# Designing an antibody against the Tir chaperone CesT

The starting design is an antibody Fv that lies across the Tir chaperone protein (CesT) from Variovorax, whose sequence here may be a single domain.

Target: MSEARSPWREQFIDLALELRRQAGKPAASFQDAPDAPIGMKFHLDGVLFQVTHLDGTGTAADRFLLRCHFGPMPADQMDDALEQALSLNLGMARSGSGVLGIDESLDHLVYSCFVSLRGATHENISEALGDLARLAHEWRAAHAVTLH

Starting design: VH: DVQLQESGPSLVKPSQTLSLTCSVTGDIILFSIMSWIRKFPGNRLEYMGFVDDDYKTHYNPSLKSRISITRDTSKNQYYLDLNSVTTEDTATYYCANRNLKYWGQGTLVTVSA VL: DIVLTQSPATLSVTPGNSVSLSCRASQSVGSKLHWYQQKSHESPRLLIKYAKYLESGIPSRFSGSGSGTDFTLSINSVETEDFGMYFCQQSKSDLFTFGGGTKLEIK

The two are predicted to dock like this:
């Protein structure tokens, strides 16, 4: 008898697969490792998103990590890009718990936050992703960056 | 909280394949990208390349015909194979994350008959 | 490839004095130029990212300046622990390159 997944892990899997399907990606499956982190990535409106459920790593199982890649850090205008990112962080602090930072593996400006699975639906998560994608596009336009 | 450790042989004969492993531990490694770098005698550093999270390879052109960088996400390991080595490949080999903030301790590989 | 040329190759200094190390790029890298220290038998240590931003835990006597092709690492009042190799590295290209290094040694 295999170990049962938590209800939160199952809800995350269902949500992630639906988001992937809406993004036009083929059906996928997750590895059957209930204690290990699982995740997937997809693009929405040309913006890269990564979603991760950290069950079994000491993080609360009723939430998942969302990362939104605003885009590569510009070679020029670095000071202006950093200042704008700090201003966005201040503005976002009033409406959420996420932060903008520079990804340690990629040279991207990334918004990172935990999202509650309590009451999460495909509709309300998709709306939040759309809002983030719009902000990502505004940042890219202000700094003339191009995604690869 | 990210830890990197290189492992593999310290002595390799000319014309053989040098094979090294980078073991990664720490928080949120699912989408991590690791690079290979080497330091020659005389303190010259050379970036060798990486494999991205879509398994696409990015190699230094000077090594492209001889190098293979692969990953096994289930083991959190990254591998370097360098074929047809010569004494000029004697160096300390490092793995590091993509933006080169976290480095392994390095492993000296000597290529000698 | 983007070639980074560091000068001088060796810099002898009496502790307490200040020094500047140069890195010149063969083409513009904007602000995507980073500085590392490497002491004997240690891995490289990131000092300065994006030309001028001090990495957490690095003493404030270190500073960086420049953009485009000409970059400088400055050490104000050199301490004995600062002796070793210093490298610049560019991240403008996906295939990073390093400068040839500057050895900082006691005079």

Numbering is sequential along each chain, not by an antibody scheme. The structures and outcomes are all computed predictions, unverified by experiment.

Heavy-chain CDR-H1 and CDR-H2 meet the target's strands around I38 to K41 and Q50, while CDR-H3 meets its loop at E104 and S105. The light chain covers target A75, helical M78 and D79, and D107. Each mutant is built on and compared with the incumbent, the best design so far.

## Heavy-chain I28L/L30A

Q: In CDR-H1, I28 has no stable contact and L30 rests against target I38. Is the I28L/L30A mutant predicted to bind worse?

A: Yes, far worse. The model cannot place it reliably. Alanine may be too short to reach I38, though either substitution could be responsible.

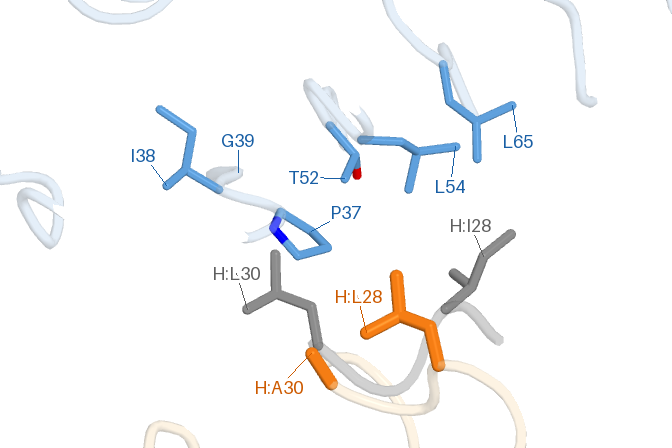
Heavy-chain I28L/L30A near target P37 and I38, with old side chains gray, new ones orange and target residues blue. Throughout, dashed lines are the polar contacts of just the one model drawn; only those that persist from model to model count as bonds in the text.

## Heavy-chain L30Q and light-chain G30A

Q: Heavy-chain L30 leans on target I38, and light-chain G30, in CDR-L1, grazes target A75 and D76. Judge L30Q with G30A: does predicted binding drop?

A: Yes, it drops steeply, and no clear docking emerges. A polar amide may suit I38 poorly, or alanine may restrict a loop that needs glycine's flexibility.

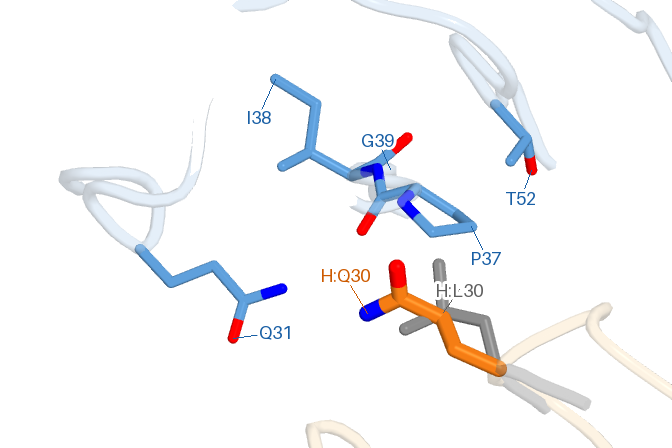
Heavy-chain L30Q near target P37, I38 and T52.

## Heavy-chain D54Y/N99T

Q: D54 in CDR-H2 forms a salt bridge with target K41. N99 in CDR-H3 packs against target E104 and hydrogen-bonds to its backbone. If D54Y/N99T were made, would modelled binding suffer?

A: Yes, severely, with the placement left uncertain. Tyrosine removes a negative charge and branched threonine may disturb the backbone pairing, but the two effects cannot be separated.

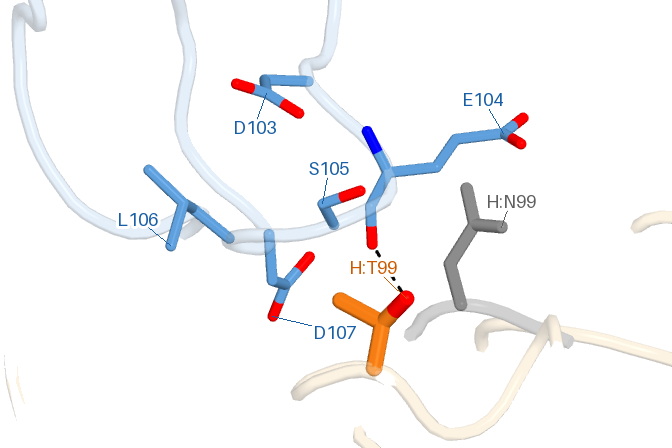
Heavy-chain N99T beside the target stretch from D103 to D107.

## Heavy-chain F31S

Q: F31 in CDR-H1 lies on target G39, M40 and Q50. What would you expect F31S to do to binding strength, if anything?

A: Probably weaken it greatly, as the model finds no convincing fit. Target G39 has no side chain, so it likely leaves a flat patch that a ring can cover and serine cannot.

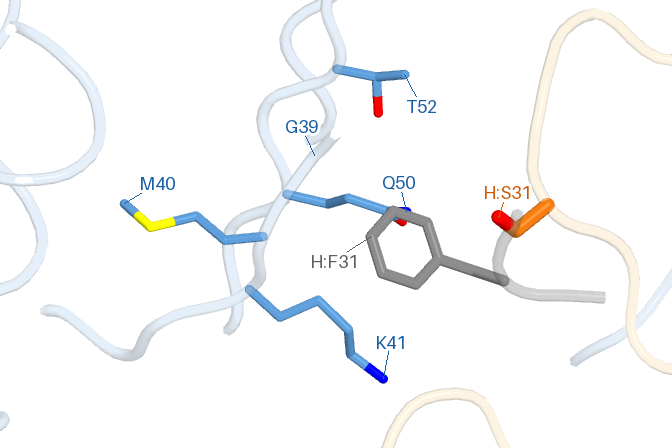
Heavy-chain F31S over target G39, M40 and Q50.

## Light-chain G30R/Y50F

Q: G30 skims target A75 and D76. Y50 in CDR-L2 contacts target M78, I102 and D107, and hydrogen-bonds to the last. Does G30R/Y50F improve predicted binding?

A: No, it makes it much worse, and the docking becomes unreliable. Phenylalanine lacks the hydroxyl that D107 probably needs, although replacing G30 could also be the cause.

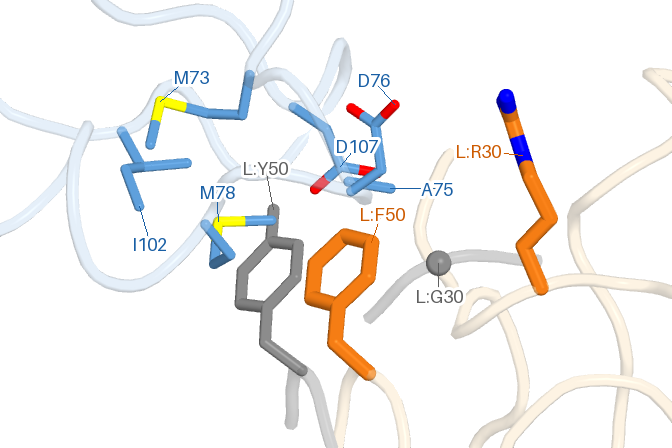
Light-chain G30R/Y50F near target A75, D76, M78 and D107.

## Light-chain G30L/Y53F

Q: G30 lightly brushes target A75 and D76, while Y53 in CDR-L2 hydrogen-bonds to target D79 and rests on L82. Does G30L/Y53F reduce modelled affinity?

A: Yes, it seems to fall sharply, with no trustworthy placement. Losing the hydroxyl may matter. However, all three replacements of G30 accompany large predicted losses, so the glycine may matter too.

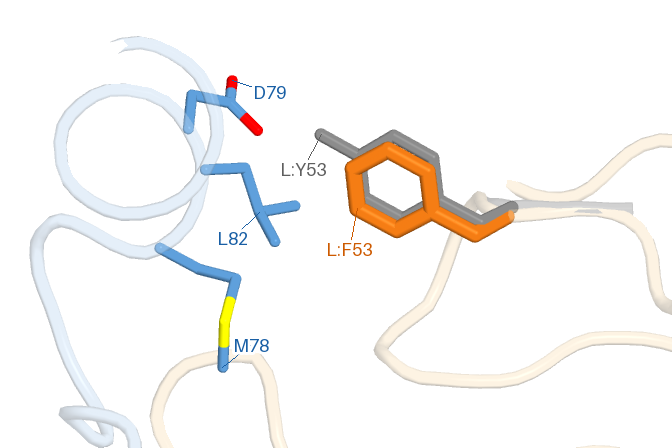
Light-chain Y53F near target M78, D79 and L82, with the mutant overlaid on the earlier design's pose.

## Heavy-chain F31W/I33W

Q: In CDR-H1, F31 covers target G39, M40 and Q50, while I33 only just reaches target S105 and L106. Is F31W/I33W predicted to bind worse?

A: No, better, and it becomes the incumbent. W31 keeps the old contacts, adds target K41 and hydrogen-bonds to T52. W33 packs against L106, and its backbone bonds to S105. Heavy-chain I28 gains target P37, while heavy-chain N99 gains S105 but loses its backbone pairing with E104. The larger rings probably fill the interface more completely, though their shares of the gain are unknown.

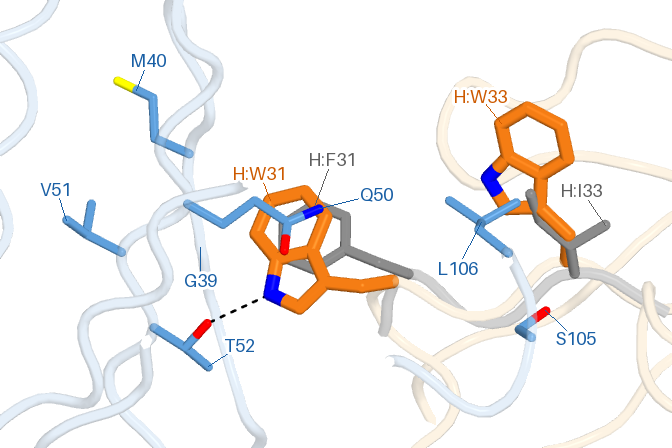
Heavy-chain F31W/I33W with target G39, M40, Q50, T52, S105 and L106.

## Heavy-chain R98T

Q: R98 in CDR-H3 lies against target S105. Judge the R98T mutant: does computed binding drop?

A: Yes, it drops a long way, and the model settles on no clear arrangement. One packing contact hardly explains so large a loss. Arginine's length may also support the loop's shape.

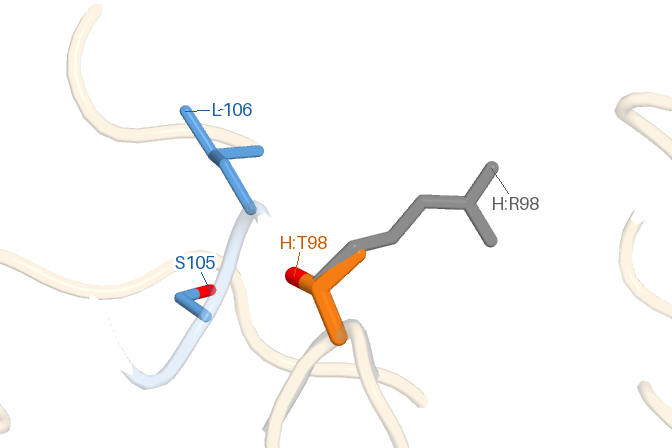
Heavy-chain R98T near target S105 and L106, superimposed on the earlier design's pose.

## Heavy-chain W31F and light-chain S31Y

Q: Heavy-chain W31 spans target G39 to K41 and Q50, and bonds to T52. Light-chain S31, in CDR-L1, grazes target A75 and D76. With W31F and S31Y, would predicted binding suffer?

A: Yes, heavily. F31 gives up K41 and T52, while Y31 pairs backbones with A75 and packs against M78. Heavy-chain N97, N99 and K101 each lose a contact with target E104 or S105. The losses apparently outweigh the gains, but neither substitution is tested alone.

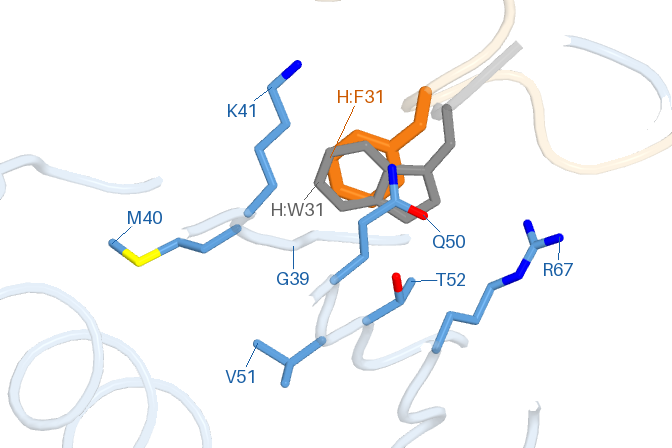
Heavy-chain W31F near target G39, M40, K41, Q50 and T52.

## Light-chain K49G/Y50N

Q: Framework K49 sits just within reach of target D107. Y50 bonds to D107 and also contacts target A75 and M78. What would you expect K49G/Y50N to do to binding?

A: Probably weaken it drastically, since no dependable complex is predicted. The pair removes both a positive charge and an aromatic ring beside D107, and either could be important.

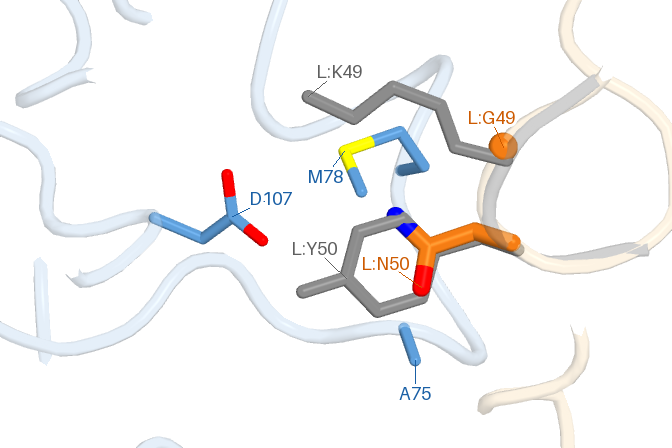
Light-chain K49G/Y50N near target A75, M78 and D107, overlaid on the earlier design's pose.

## Heavy-chain Y102R

Q: Y102 in CDR-H3 packs against target E104 and hydrogen-bonds to it. Does Y102R improve predicted binding?

A: Yes, and this mutant is the new incumbent. R102 forms a salt bridge with E104, although heavy-chain K101 stops packing there. A positive charge likely suits the glutamate better than a neutral hydroxyl does.

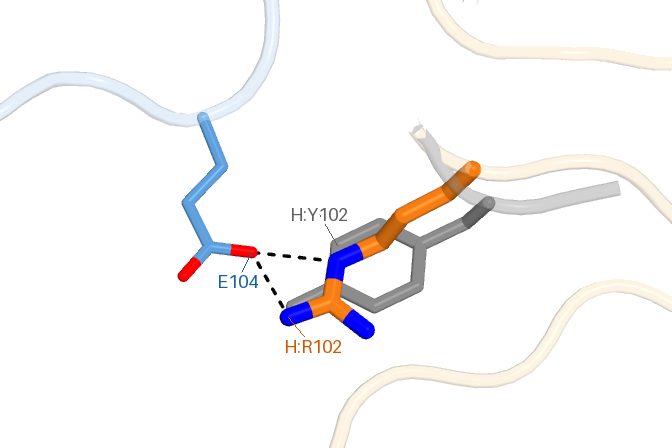
Heavy-chain Y102R beside target E104.

## Heavy-chain W33G

Q: W33 in CDR-H1 rests on target L106. Does W33G reduce computed affinity?

A: Yes, it seems to decrease. G33 holds no lasting contact, and renewed packing of heavy-chain K101 against target E104 does not compensate. This single substitution suggests that nonpolar bulk against L106 helps.

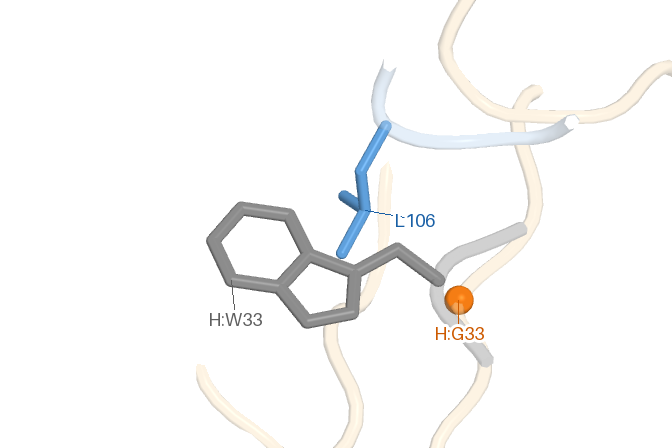
Heavy-chain W33G beside target L106.

## Heavy-chain D53S/R102K

Q: D53 in CDR-H2 forms a salt bridge with target K41, and R102 forms one with target E104. Is D53S/R102K predicted to bind worse?

A: Yes, far worse, and its position on the target is uncertain. Serine drops a charge while lysine keeps one, making D53S the likelier cause, though lysine may not match arginine's geometry.

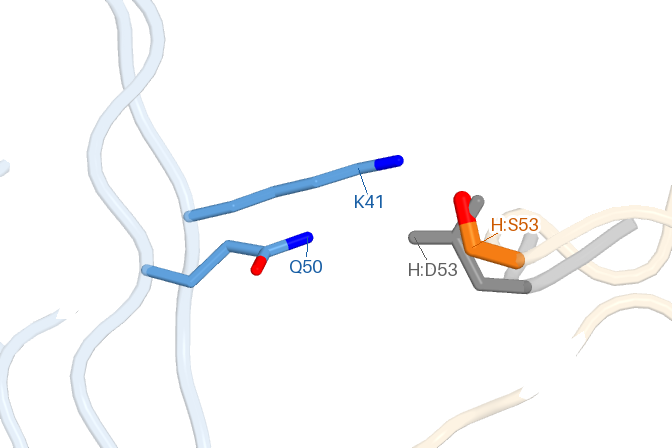
Heavy-chain D53S near target K41 and Q50, superimposed on the earlier design's pose.

## Heavy-chain I28N/L30Q

Q: I28 now contacts target P37, and L30 contacts target I38 and T52. Judge I28N/L30Q: does modelled binding drop?

A: Yes, it plunges, leaving no credible docking. Two amides probably suit this largely nonpolar patch poorly. That fits the earlier L30 mutants, although each also carries a second substitution.

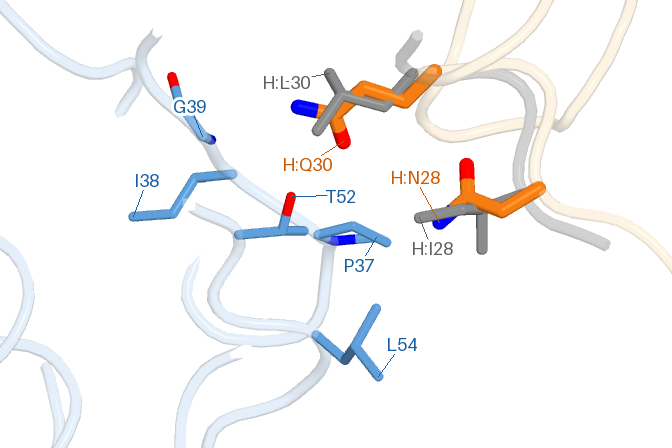
Heavy-chain I28N/L30Q near target P37, I38, T52 and L54, overlaid on the earlier design's pose.

## Heavy-chain S32P

Q: S32 in CDR-H1 makes only glancing contact with target S105. If S32P were made, would predicted binding suffer?

A: Yes, greatly, and the model finds no firm placement. So faint a contact does not explain this. Proline may distort the backbone that positions heavy-chain W31 and W33.

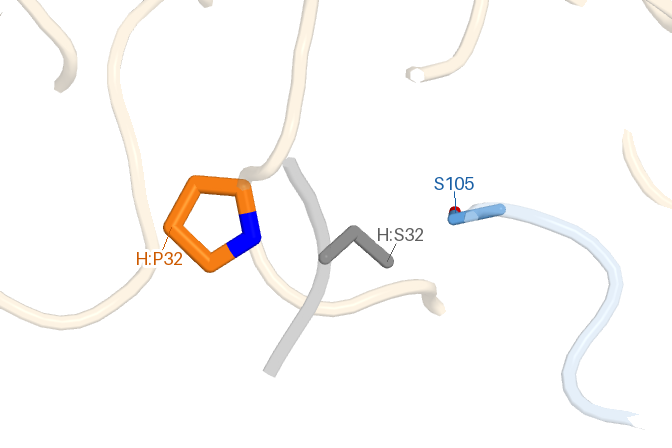
Heavy-chain S32P near target S105, superimposed on the earlier design's pose.

## Heavy-chain N97K and light-chain S31P

Q: Heavy-chain N97 in CDR-H3 hydrogen-bonds to the backbone of target E104, and light-chain S31 grazes target A75. What would you expect N97K with S31P to do to binding?

A: Probably strengthen it, so the mutant becomes the incumbent. K97 packs against E104, P31 packs against A75, and light-chain K49 gains a salt bridge with target D107. Lysine may suit the acidic surroundings and proline may offer A75 a nonpolar surface, but neither can be credited alone.

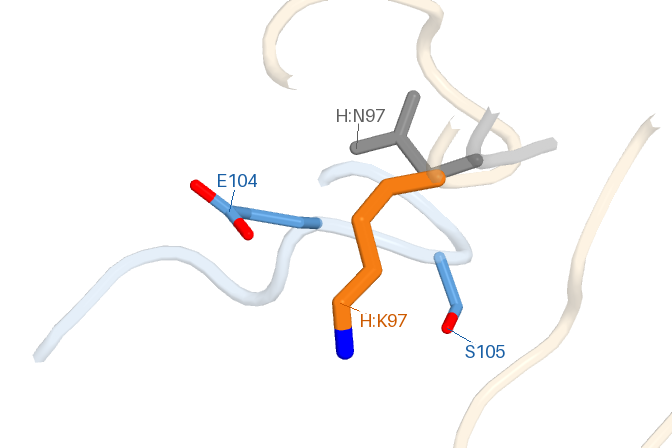
Heavy-chain N97K beside target E104 and S105.

## The overall best design

The best design carries heavy-chain F31W/I33W/N97K/Y102R and light-chain S31P. It is predicted to bind far better than the start, and its interface is modelled with confidence.

Final design: VH: DVQLQESGPSLVKPSQTLSLTCSVTGDIILWSWMSWIRKFPGNRLEYMGFVDDDYKTHYNPSLKSRISITRDTSKNQYYLDLNSVTTEDTATYYCAKRNLKRWGQGTLVTVSA VL: DIVLTQSPATLSVTPGNSVSLSCRASQSVGPKLHWYQQKSHESPRLLIKYAKYLESGIPSRFSGSGSGTDFTLSINSVETEDFGMYFCQQSKSDLFTFGGGTKLEIK

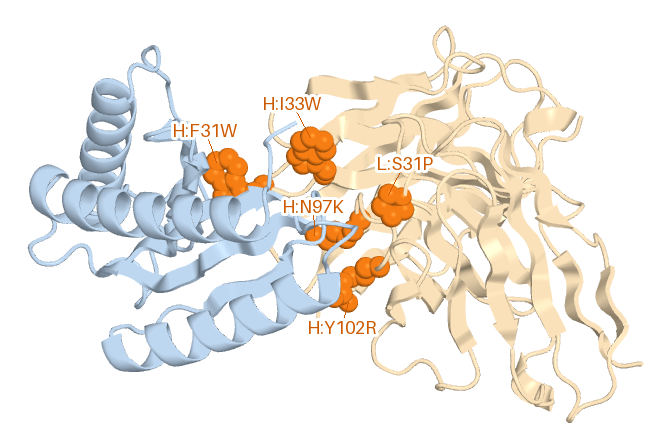
The whole final complex, with the target pale blue, the binder pale orange and side chains that differ from the start as orange spheres.

## What this target wants from a binder

On the target's strands, the predictions favor a large aromatic at heavy-chain 31, with tryptophan covering G39 to K41 and bonding to T52. They also favor keeping nonpolar heavy-chain I28 and L30 against target P37 and I38, and acidic heavy-chain D53 and D54 against target K41.

At the target's E104 to L106 loop, they favor bulk at heavy-chain 33 and long, positive side chains in CDR-H3: R98 against S105, R102 bridging to E104, and perhaps K97. Heavy-chain N99 supplies backbone pairing with E104.

On the light chain, they favor keeping K49 and Y50 at target D107, and Y53 at the target's M78 and D79 helix, with P31 fitting against target A75.

The predictions argue most directly against shrinking heavy-chain 31, 33 or 98, or putting proline at heavy-chain 32. Making the nonpolar contacts polar, removing the CDR-H2 charges or CDR-L2 hydroxyls, and replacing light-chain G30 also look unfavorable, though that evidence comes only from paired substitutions.